User: The target is prefoldin subunit alpha from a Candidatus Aenigmatarchaeota archaeon.

Target sequence: MEEKEREAIIQYSHLQAKLEALLKEREEILEKIEEISDTISSLEELRENVDSLFSIGSGVYCKGKITEEKFLVNIGAGVLLELDKKKASEILSKRIDILRKATSEIDKEISNIVSQQERLAEVIRRVRK

Starting minibinder: SRRYAFSLDDDDADFAAMFGLPDELDLDLAARVFRLAQRYFGAPVTAEPVRIRGRPRIVLRLQ

Predicted structure:
């Protein structure tokens, strides 16, 4: 009885740590999806030889204009693909689809952990009576 | 997180899912991306080494 309670408390604590890590990862993925969505919108607005503001980072902007509607898309491994606006938007949209699938898998894991924690909480409540 | 990464097999869907790999130059992966890009777009591809903010990169251009 005392050993069963101790094991349940330890397991509950391990599951809580895993749950918190999954929630953080889910939030980071959702933030990435929003960032990519904003990039797609910006690509749609850009036009060749039209004055625009470009972000350098940290709230600093410069004035400029693109000289052609070709974009370098970072796909990892040190590789950039030069794509037109349509192909760049298509690739970014596929990245969003992959990220949404990842959040769906995380949600399944979260649901499973919550169910396990509910069972362990019942064990802990019974012993403490 | 490895949820974003998958095999660089010849599946066209796998080409687009490479996003999320480390941003450091990896010549073995870059060579696979070169071959996949040619197949996915159905066109010859050229590769140009460049430096962006001091980091080595490879730019792939469709011909």
């Amino acid at each position: 009885m005392e050993e069963k309670e101790r094991e349940a408390i330890i397991q509950y604590s391990h599951l809580q740590a895993k749950l918190e890590a999954l929630l953080k990862e889910r939030e980071e993925i959702l933030e990435k999806i929003e960032e990519i969505s904003d990039t797609i919108s910006s690509l749609e607005e850009l036009r060749e030889n039209v004055d625009s503001l470009f972000s350098i980072g940290s709230g600093v902007y410069c004035k400029g204009k693109i000289t052609e509607e070709k974009f370098l898309v970072n796909i990892g491994a040190g590789v950039l693909l030069e794509l037109d606006k349509k192909k760049a938007s298509e690739i970014l949209s596929k990245r969003i689809d992959i990220l949404r699938k990842a959040t769906s898998e995380i949600d399944k894991e979260i649901s499973n952990i919550v169910s396990q924690q509910e069972r362990l909480a019942e064990v802990i409540r019974r012993v403490r009576k | 997180s490895r949820r974003y990464a998958f095999s660089l097999d010849d599946d066209d869907a796998d080409f687009a899912a490479m996003f999320g790999l480390p941003d450091e130059l990896d010549l073995d992966l870059a060579a696979r991306v070169f071959r996949l890009a040619q197949r996915y777009f159905g066109a010859p591809v050229t590769a140009e080494p460049v430096r962006i903010r001091g980091r080595p990169r490879i730019v792939l251009r469709l011909q």

All structures and binding effects discussed here are computed, not measured.

Do p.Ala37Val and p.Val59Leu make the binder bind better?

Advisor: Yes, predicted binding goes up. In the binder's second helix, Val37 rests against target Leu81, which alanine only grazed. In its second strand, Leu59 keeps valine's contacts with target Leu72 and Leu80. Slightly larger side chains probably fill these hydrophobic patches better. Both substitutions carry forward into the best design so far, always the base for further changes.

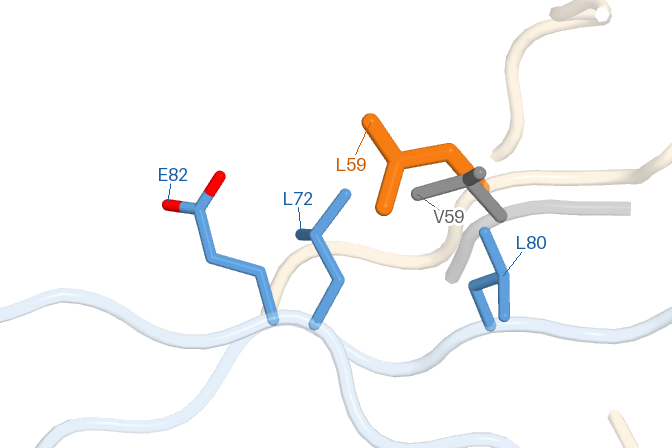
p.Val59Leu beside target Leu72, Leu80 and Glu82, with the old side chain gray, the new one orange and target residues blue. Each close-up shows one of several predicted models, with close polar atoms joined by dashes; the text goes by what most predictions agree on, which may be fewer bonds.

User: How do p.Ala16Leu and p.Leu60Tyr alter the interaction?

Advisor: The predicted interaction is greatly diminished, with no reliable bound arrangement. Binder Ala16 lay against target Lys94, while binder Leu60 touched target Val79 and Leu81 and paired with that strand's backbone. A bulky, polar-tipped tyrosine may disrupt the pairing, though either substitution could be responsible.

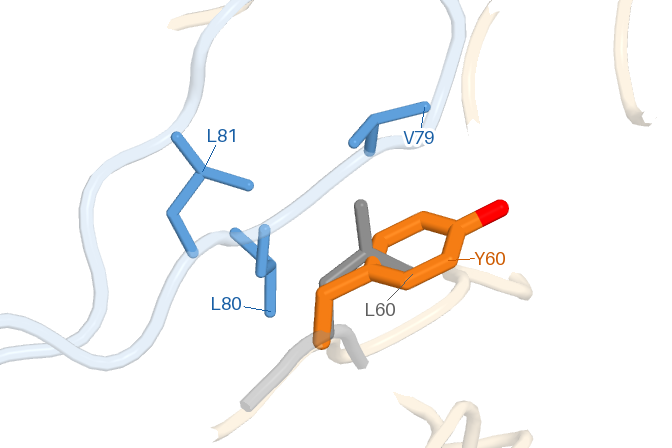
p.Leu60Tyr beside target Val79, Leu80 and Leu81.

User: Are p.Glu24Asp and p.Phe41Trp positive, negative or null for affinity?

Advisor: Negative, by prediction. Binder loop position 24 stays peripheral. In the second helix, Trp41 keeps phenylalanine's contacts with target Lys87 and Ile91 but loses Leu81 and Leu83, and the binder shifts. The larger ring may fit poorly beside those leucines.

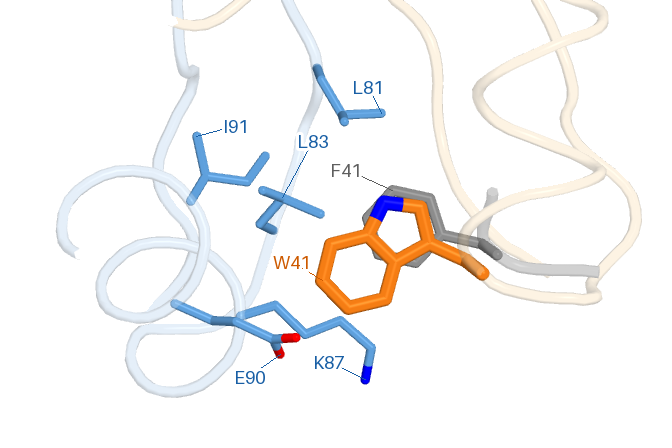
p.Phe41Trp with target Leu81, Leu83, Lys87 and Ile91.

User: Do p.Leu25Gly, p.Leu29Val, p.Arg53Met and p.Leu59Phe improve binding?

Advisor: No, predicted binding is far worse, and the binder cannot be placed reliably. Its Leu25 covered target Gly78 and its Leu59 met target Leu72 and Leu80, while the other two positions were marginal. Glycine could loosen the loop, or phenylalanine crowd the strand.

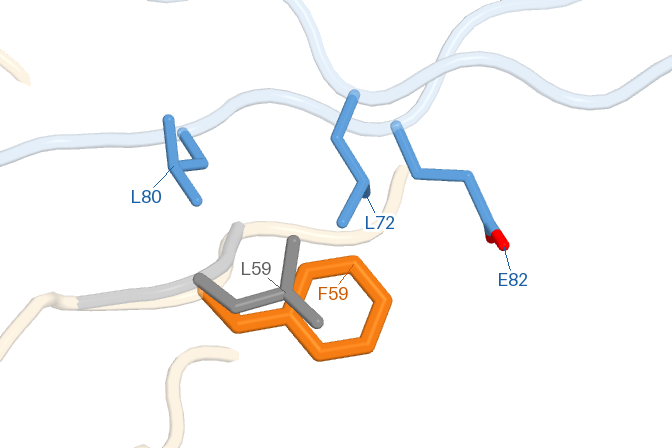
p.Leu59Phe near target Leu72, Leu80 and Glu82.

User: What do p.Ala16Phe and p.Arg57Tyr do to the interaction?

Advisor: The modelled interaction is enhanced. In the binder's first helix, Ala16 reached only target Lys94, whereas Phe16 also covers Ile91 and Ile98. On the binder's second strand, Tyr57 keeps arginine's contact with target Gly78 and adds Leu80. Both rings plausibly bury more hydrophobic surface, and both are kept.

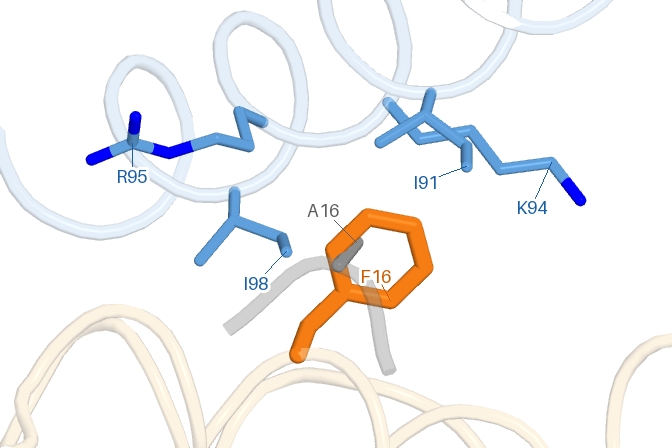
p.Ala16Phe with target Ile91, Lys94, Arg95 and Ile98.

User: Rate p.Phe6Ile with p.Leu60Phe for affinity.

Advisor: Negative, the predictions say. Binder loop position 6 has no lasting target contact either way. Binder Phe60 retains leucine's contacts with target Val79 and Leu81 and its backbone bonds, so local contacts don't explain the drop. Elsewhere, binder Met18 loses target Ile75.

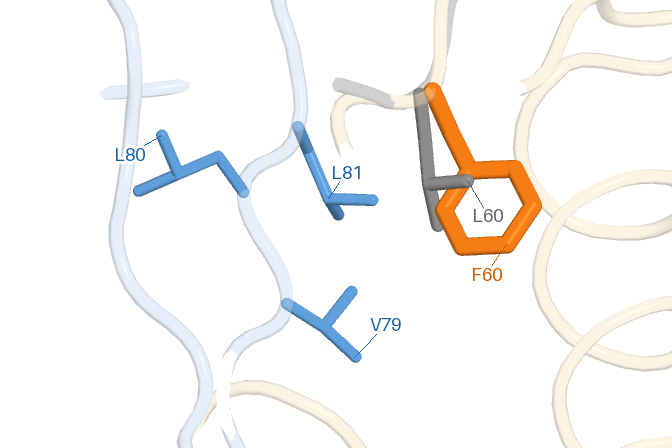
p.Leu60Phe beside target Val79, Leu80 and Leu81.

User: Does the design with p.Tyr4Arg, p.Phe6Ile, p.Phe41Met and p.Arg51Glu bind better?

Advisor: Yes, computed binding rises. Binder position 4 gives up target Ile98 and Leu99, while binder positions 6 and 51 stay off the interface. Met41 touches target Leu81, Leu83 and Lys87, as phenylalanine did. Elsewhere, binder Phe19 gains a backbone hydrogen bond with target Ile75, and binder Asp23 a hydrogen bond to target Asn74. Flexible methionine may let the binder settle, but no substitution is isolated. All four join the best design so far.

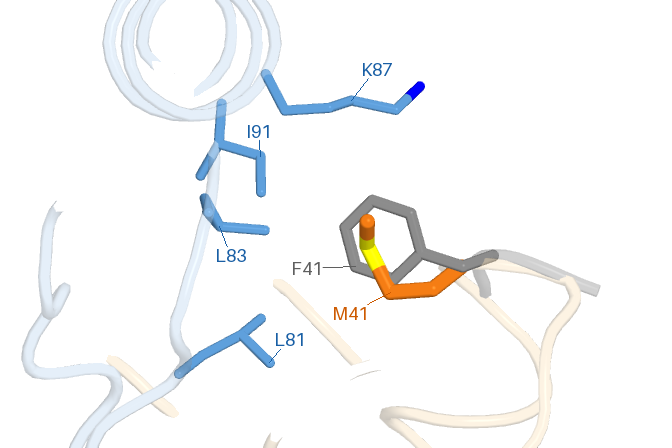
p.Phe41Met with target Leu81, Leu83, Lys87 and Ile91.

User: How do p.Phe15Glu and p.Tyr57Phe change the interaction?

Advisor: It is predicted to weaken sharply. Binder Phe15, in the first helix, lay against target Ile75, Leu81 and Ile91. Glutamate holds none of them, and the binder moves. Phe57 still meets target Gly78 and Leu80, so putting a charge at a hydrophobic patch is the likelier cause.

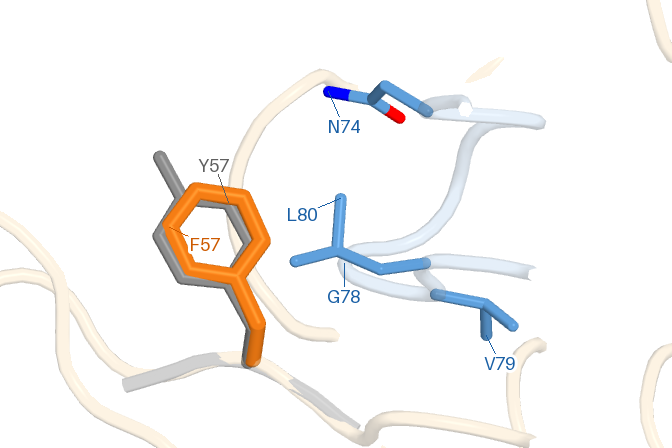
p.Tyr57Phe near target Asn74, Gly78, Val79 and Leu80.

User: Positive, negative or null for p.Tyr40Trp with p.Leu60Val?

Advisor: Strongly negative for predicted affinity. In the binder's second helix, Trp40 spreads onto target Leu81, Leu83 and Lys87 but forfeits tyrosine's hydrogen bond to Lys94. Binder Val60 keeps its backbone pairing while trading target Val79 for Leu81. The lost bond or the altered fit may outweigh the added contact.

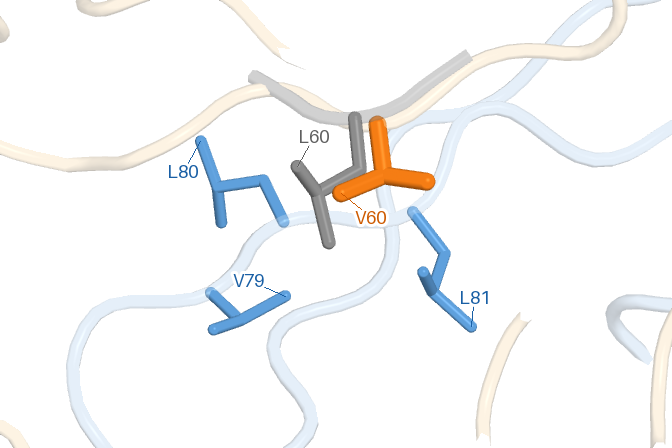
p.Leu60Val beside target Val79, Leu80 and Leu81.

User: Do p.Ile6Phe, p.Phe16Glu, p.Tyr57Gly and p.Ile58Val strengthen binding?

Advisor: No, modelled binding is much worse. Binder Glu16 abandons the target helix around Ile91, and Gly57 loses the ring's contact with target Leu80, though binder Val58 keeps its backbone bonds. The binder repositions, its previously free Phe6 meeting another target patch around Leu46 and Phe54. That apparently cannot replace the lost rings.

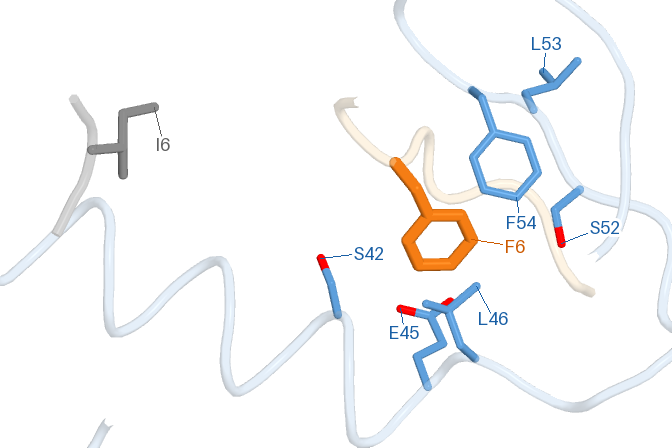
p.Ile6Phe near target Ser42, Glu45, Leu46 and Phe54, with the old binder laid onto the new pose.

User: State how p.Leu21Asn and p.Tyr40His alter the interaction.

Advisor: The computed interaction is greatly diminished. Binder loop residue Leu21 sat against target Ala77, whereas asparagine only brushes Gly76. Binder His40 loses tyrosine's contact with target Ile91 and its hydrogen bond to Lys94. Asparagine may be too polar here, and histidine too short.

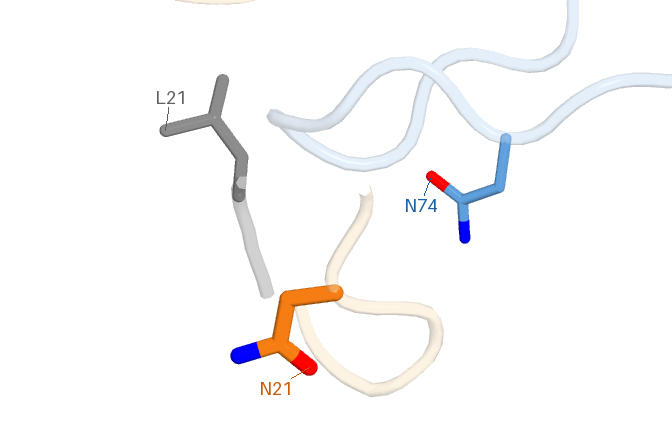
p.Leu21Asn near target Asn74, with the old binder overlaid on the new pose.

User: How do p.Leu8Pro, p.Phe19Leu, p.Leu25Gln and p.Leu59Tyr rate for affinity?

Advisor: Strongly negative in prediction, with no dependable complex. Binder Leu8 touched target Ile98, binder Phe19 nestled among target Val73, Ile75, Ile91 and Arg95, and binder Leu25 was marginal. Shrinking Phe19 could leave a gap, and a ring at binder position 59 may again crowd target Leu72 and Leu80.

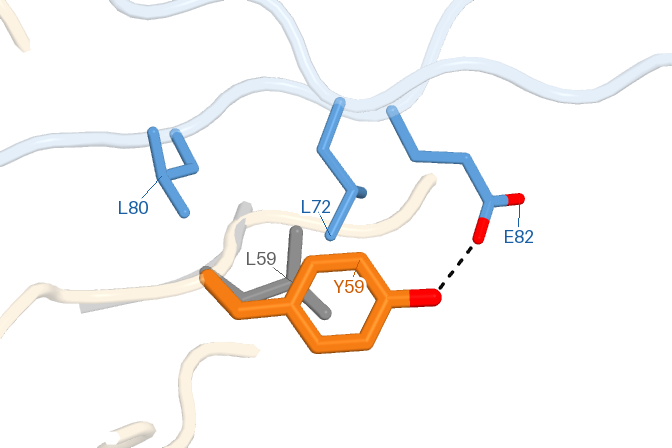
p.Leu59Tyr beside target Leu72, Leu80 and Glu82.

User: Is binding better with p.Phe16Ala and p.Ile58Val?

Advisor: No, it is expected to be far worse. The binder shifts, and its Ala16 skims the target loop around Gly76 instead of covering the helix. Binder Val58 preserves the backbone bonds to target Gly78 and Leu80, which suggests that the missing ring matters more.

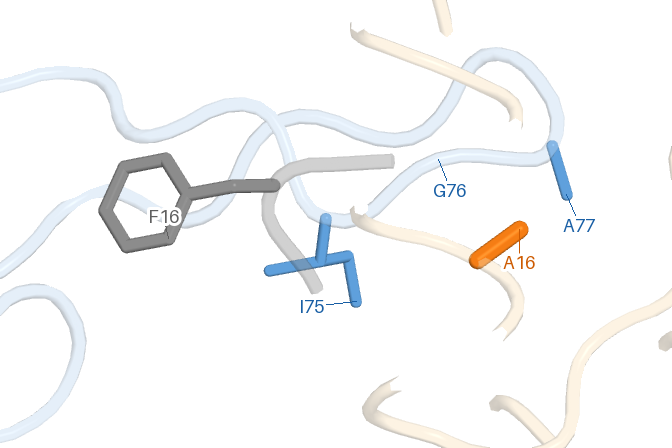
p.Phe16Ala near target Ile75, Gly76 and Ala77, with the old binder laid onto the new pose.

User: How does the interaction respond to p.Leu21Val and p.Arg61Lys?

Advisor: It falls steeply in the predictions. Binder Val21 still touches target Ala77. Lys61, on the binder's second strand, stays against target Glu82 but loses arginine's salt bridge, and binder Phe19 loses its backbone bond to target Ile75. Arginine's reach and forked tip may matter beyond its charge, though valine could also disturb the loop.

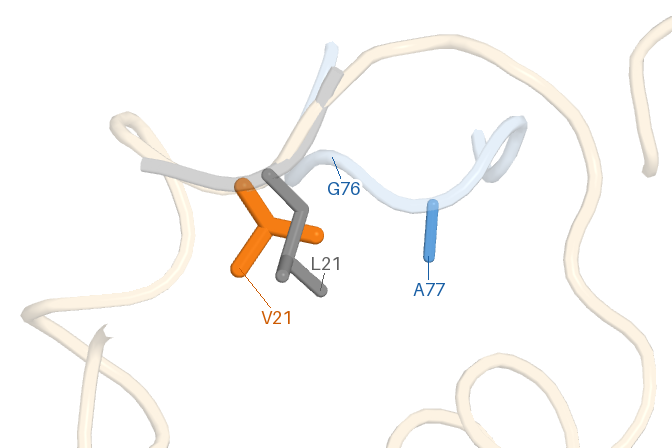
p.Leu21Val beside target Gly76 and Ala77.

User: Rate p.Val50Ala with p.Tyr57Arg as positive, negative or null.

Advisor: Strongly negative for computed affinity. Position 50, in the binder's first strand, loses a faint contact with target Leu80. Binder Arg57 still reaches target Gly78 and Leu80, but the binder moves and its Phe16 leaves target Ile91. A flexible, charged chain may brace the strand less well than a ring.

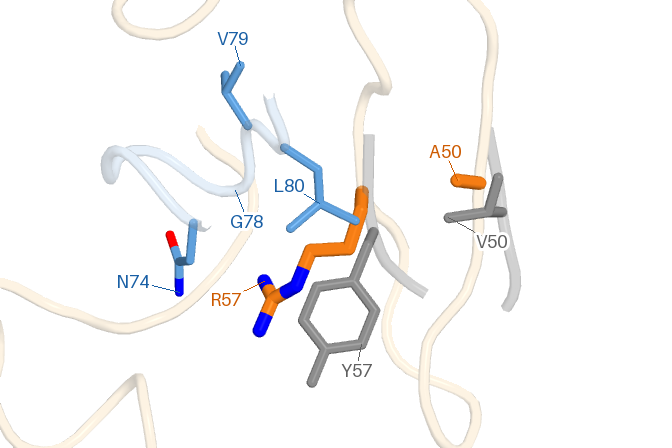
p.Tyr57Arg and p.Val50Ala with target Asn74, Gly78, Val79 and Leu80.

User: Do p.Phe16Ser, p.Pro22Asp, p.Tyr57His and p.Leu59Val help binding?

Advisor: No, predicted binding drops a long way. Binder His57 and Val59 keep their partners, but Ser16 lets go of the target helix, Asp22 loses proline's backbone bond to target Ala77, and the binder reorients. Lost hydrophobic bulk and a looser loop are plausible causes.

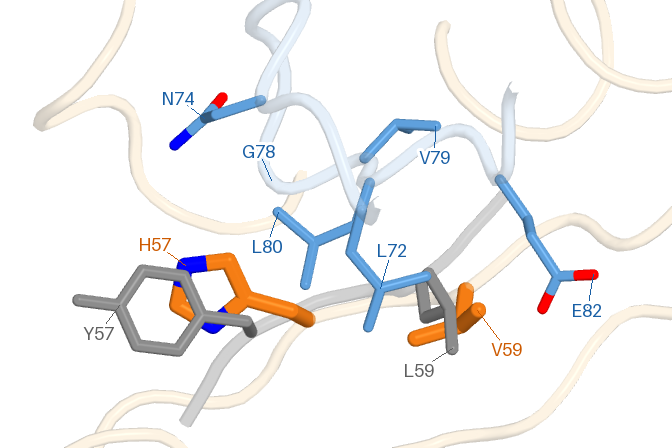
p.Tyr57His and p.Leu59Val with target Leu72, Gly78, Leu80 and Glu82.

User: What effect do p.Ile6Phe and p.Tyr57Arg have on the interaction?

Advisor: The modelled interaction is much diminished. Binder Arg57 retains target Gly78 and Leu80, but the binder shifts, bringing its Phe6 onto target Leu46 and Phe54 while its Phe15 and Phe16 leave target Ile91. Earlier designs carried Phe6 without this contact, so that ring alone is unlikely to explain it.

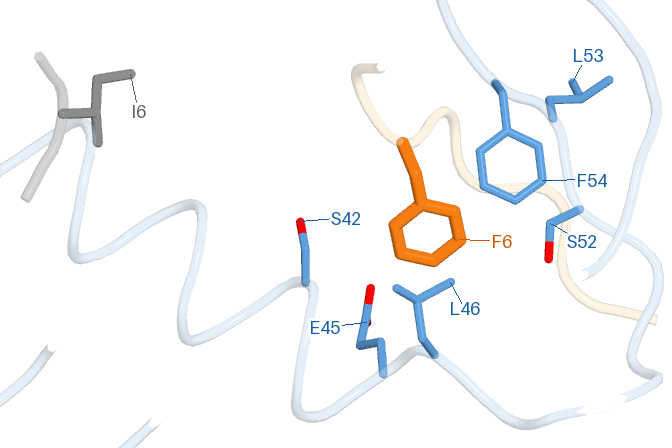
p.Ile6Phe near target Ser42, Glu45, Leu46 and Phe54, with the old binder overlaid on the new pose.

User: Are p.Tyr57Gly and p.Arg61Asn positive, negative or null?

Advisor: Strongly negative for expected affinity, and no trustworthy placement emerges. Glycine removes the ring that covered target Gly78 and Leu80, and neutral asparagine cannot form the salt bridge with target Glu82. Together they probably loosen both ends of the binder's pairing strand.

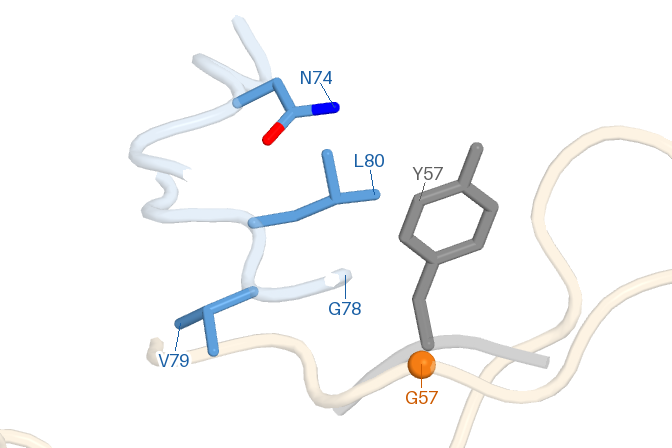
p.Tyr57Gly near target Asn74, Gly78, Val79 and Leu80.

User: Do p.Phe16Asn and p.Arg32Gln make it bind better?

Advisor: No, computed binding is far worse. Position 32, in the binder's second helix, stays off the interface. Binder Asn16 loses the target helix and only grazes target Asn74 as the binder relocates. A small polar side chain seems unable to replace phenylalanine there.

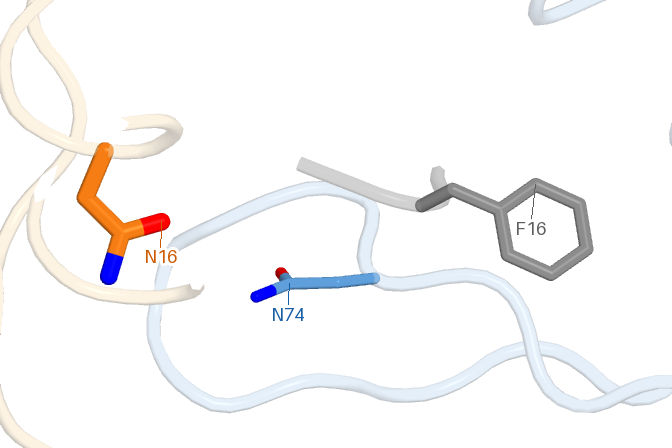
p.Phe16Asn near target Asn74, with the old binder laid onto the new pose.

User: Which design is best overall?

Advisor: The one combining p.Tyr4Arg, p.Phe6Ile, p.Ala16Phe, p.Ala37Val, p.Phe41Met, p.Arg51Glu, p.Arg57Tyr and p.Val59Leu. It is predicted to bind far better than the start, with a confidently modelled interface.

Final sequence: SRRRAISLDDDDADFFAMFGLPDELDLDLAARVFRLVQRYMGAPVTAEPVEIRGRPYILLRLQ

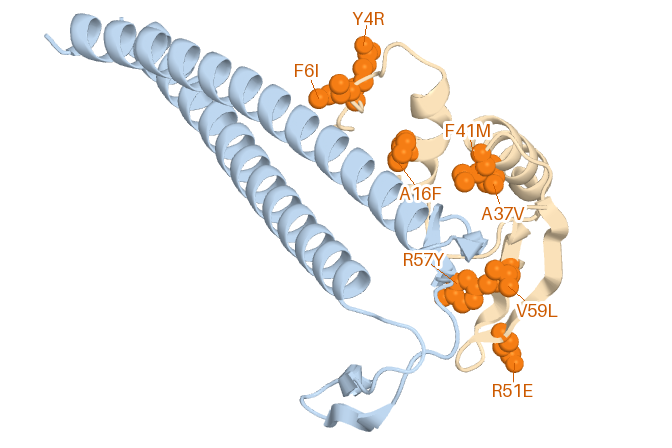
The whole final complex, with the target pale blue, the binder pale orange and side chains that differ from the start as orange spheres.

User: What does this target want from a binder?

Advisor: The predictions favor a paired strand flanked by hydrophobic side chains, although substitutions always came in groups, so individual preferences are inferences. Binder positions 58 and 60 supply backbone hydrogen bonds to target Gly78, Leu80 and Glu82. Around them, the favored binder residues are tyrosine at 57, leucines at 59 and 60, and arginine at 61 for the salt bridge with target Glu82.

On the binder's first helix, they favor phenylalanines at 15, 16 and 19, together covering target Ile75, Ile91 and Ile98. On the second, they favor Val37 and Met41 against target Leu81, and Tyr40 hydrogen-bonded to target Lys94. The binder's Leu21, Pro22 and Asp23 hold target Ala77 and Asn74.

The predictions argue against small or polar residues at binder positions 15 and 16, rings at 59 or 60, tryptophan at 40 or 41, and replacing Tyr57. Even mild changes at binder positions 21, 60 and 61 appear in designs predicted to bind much worse.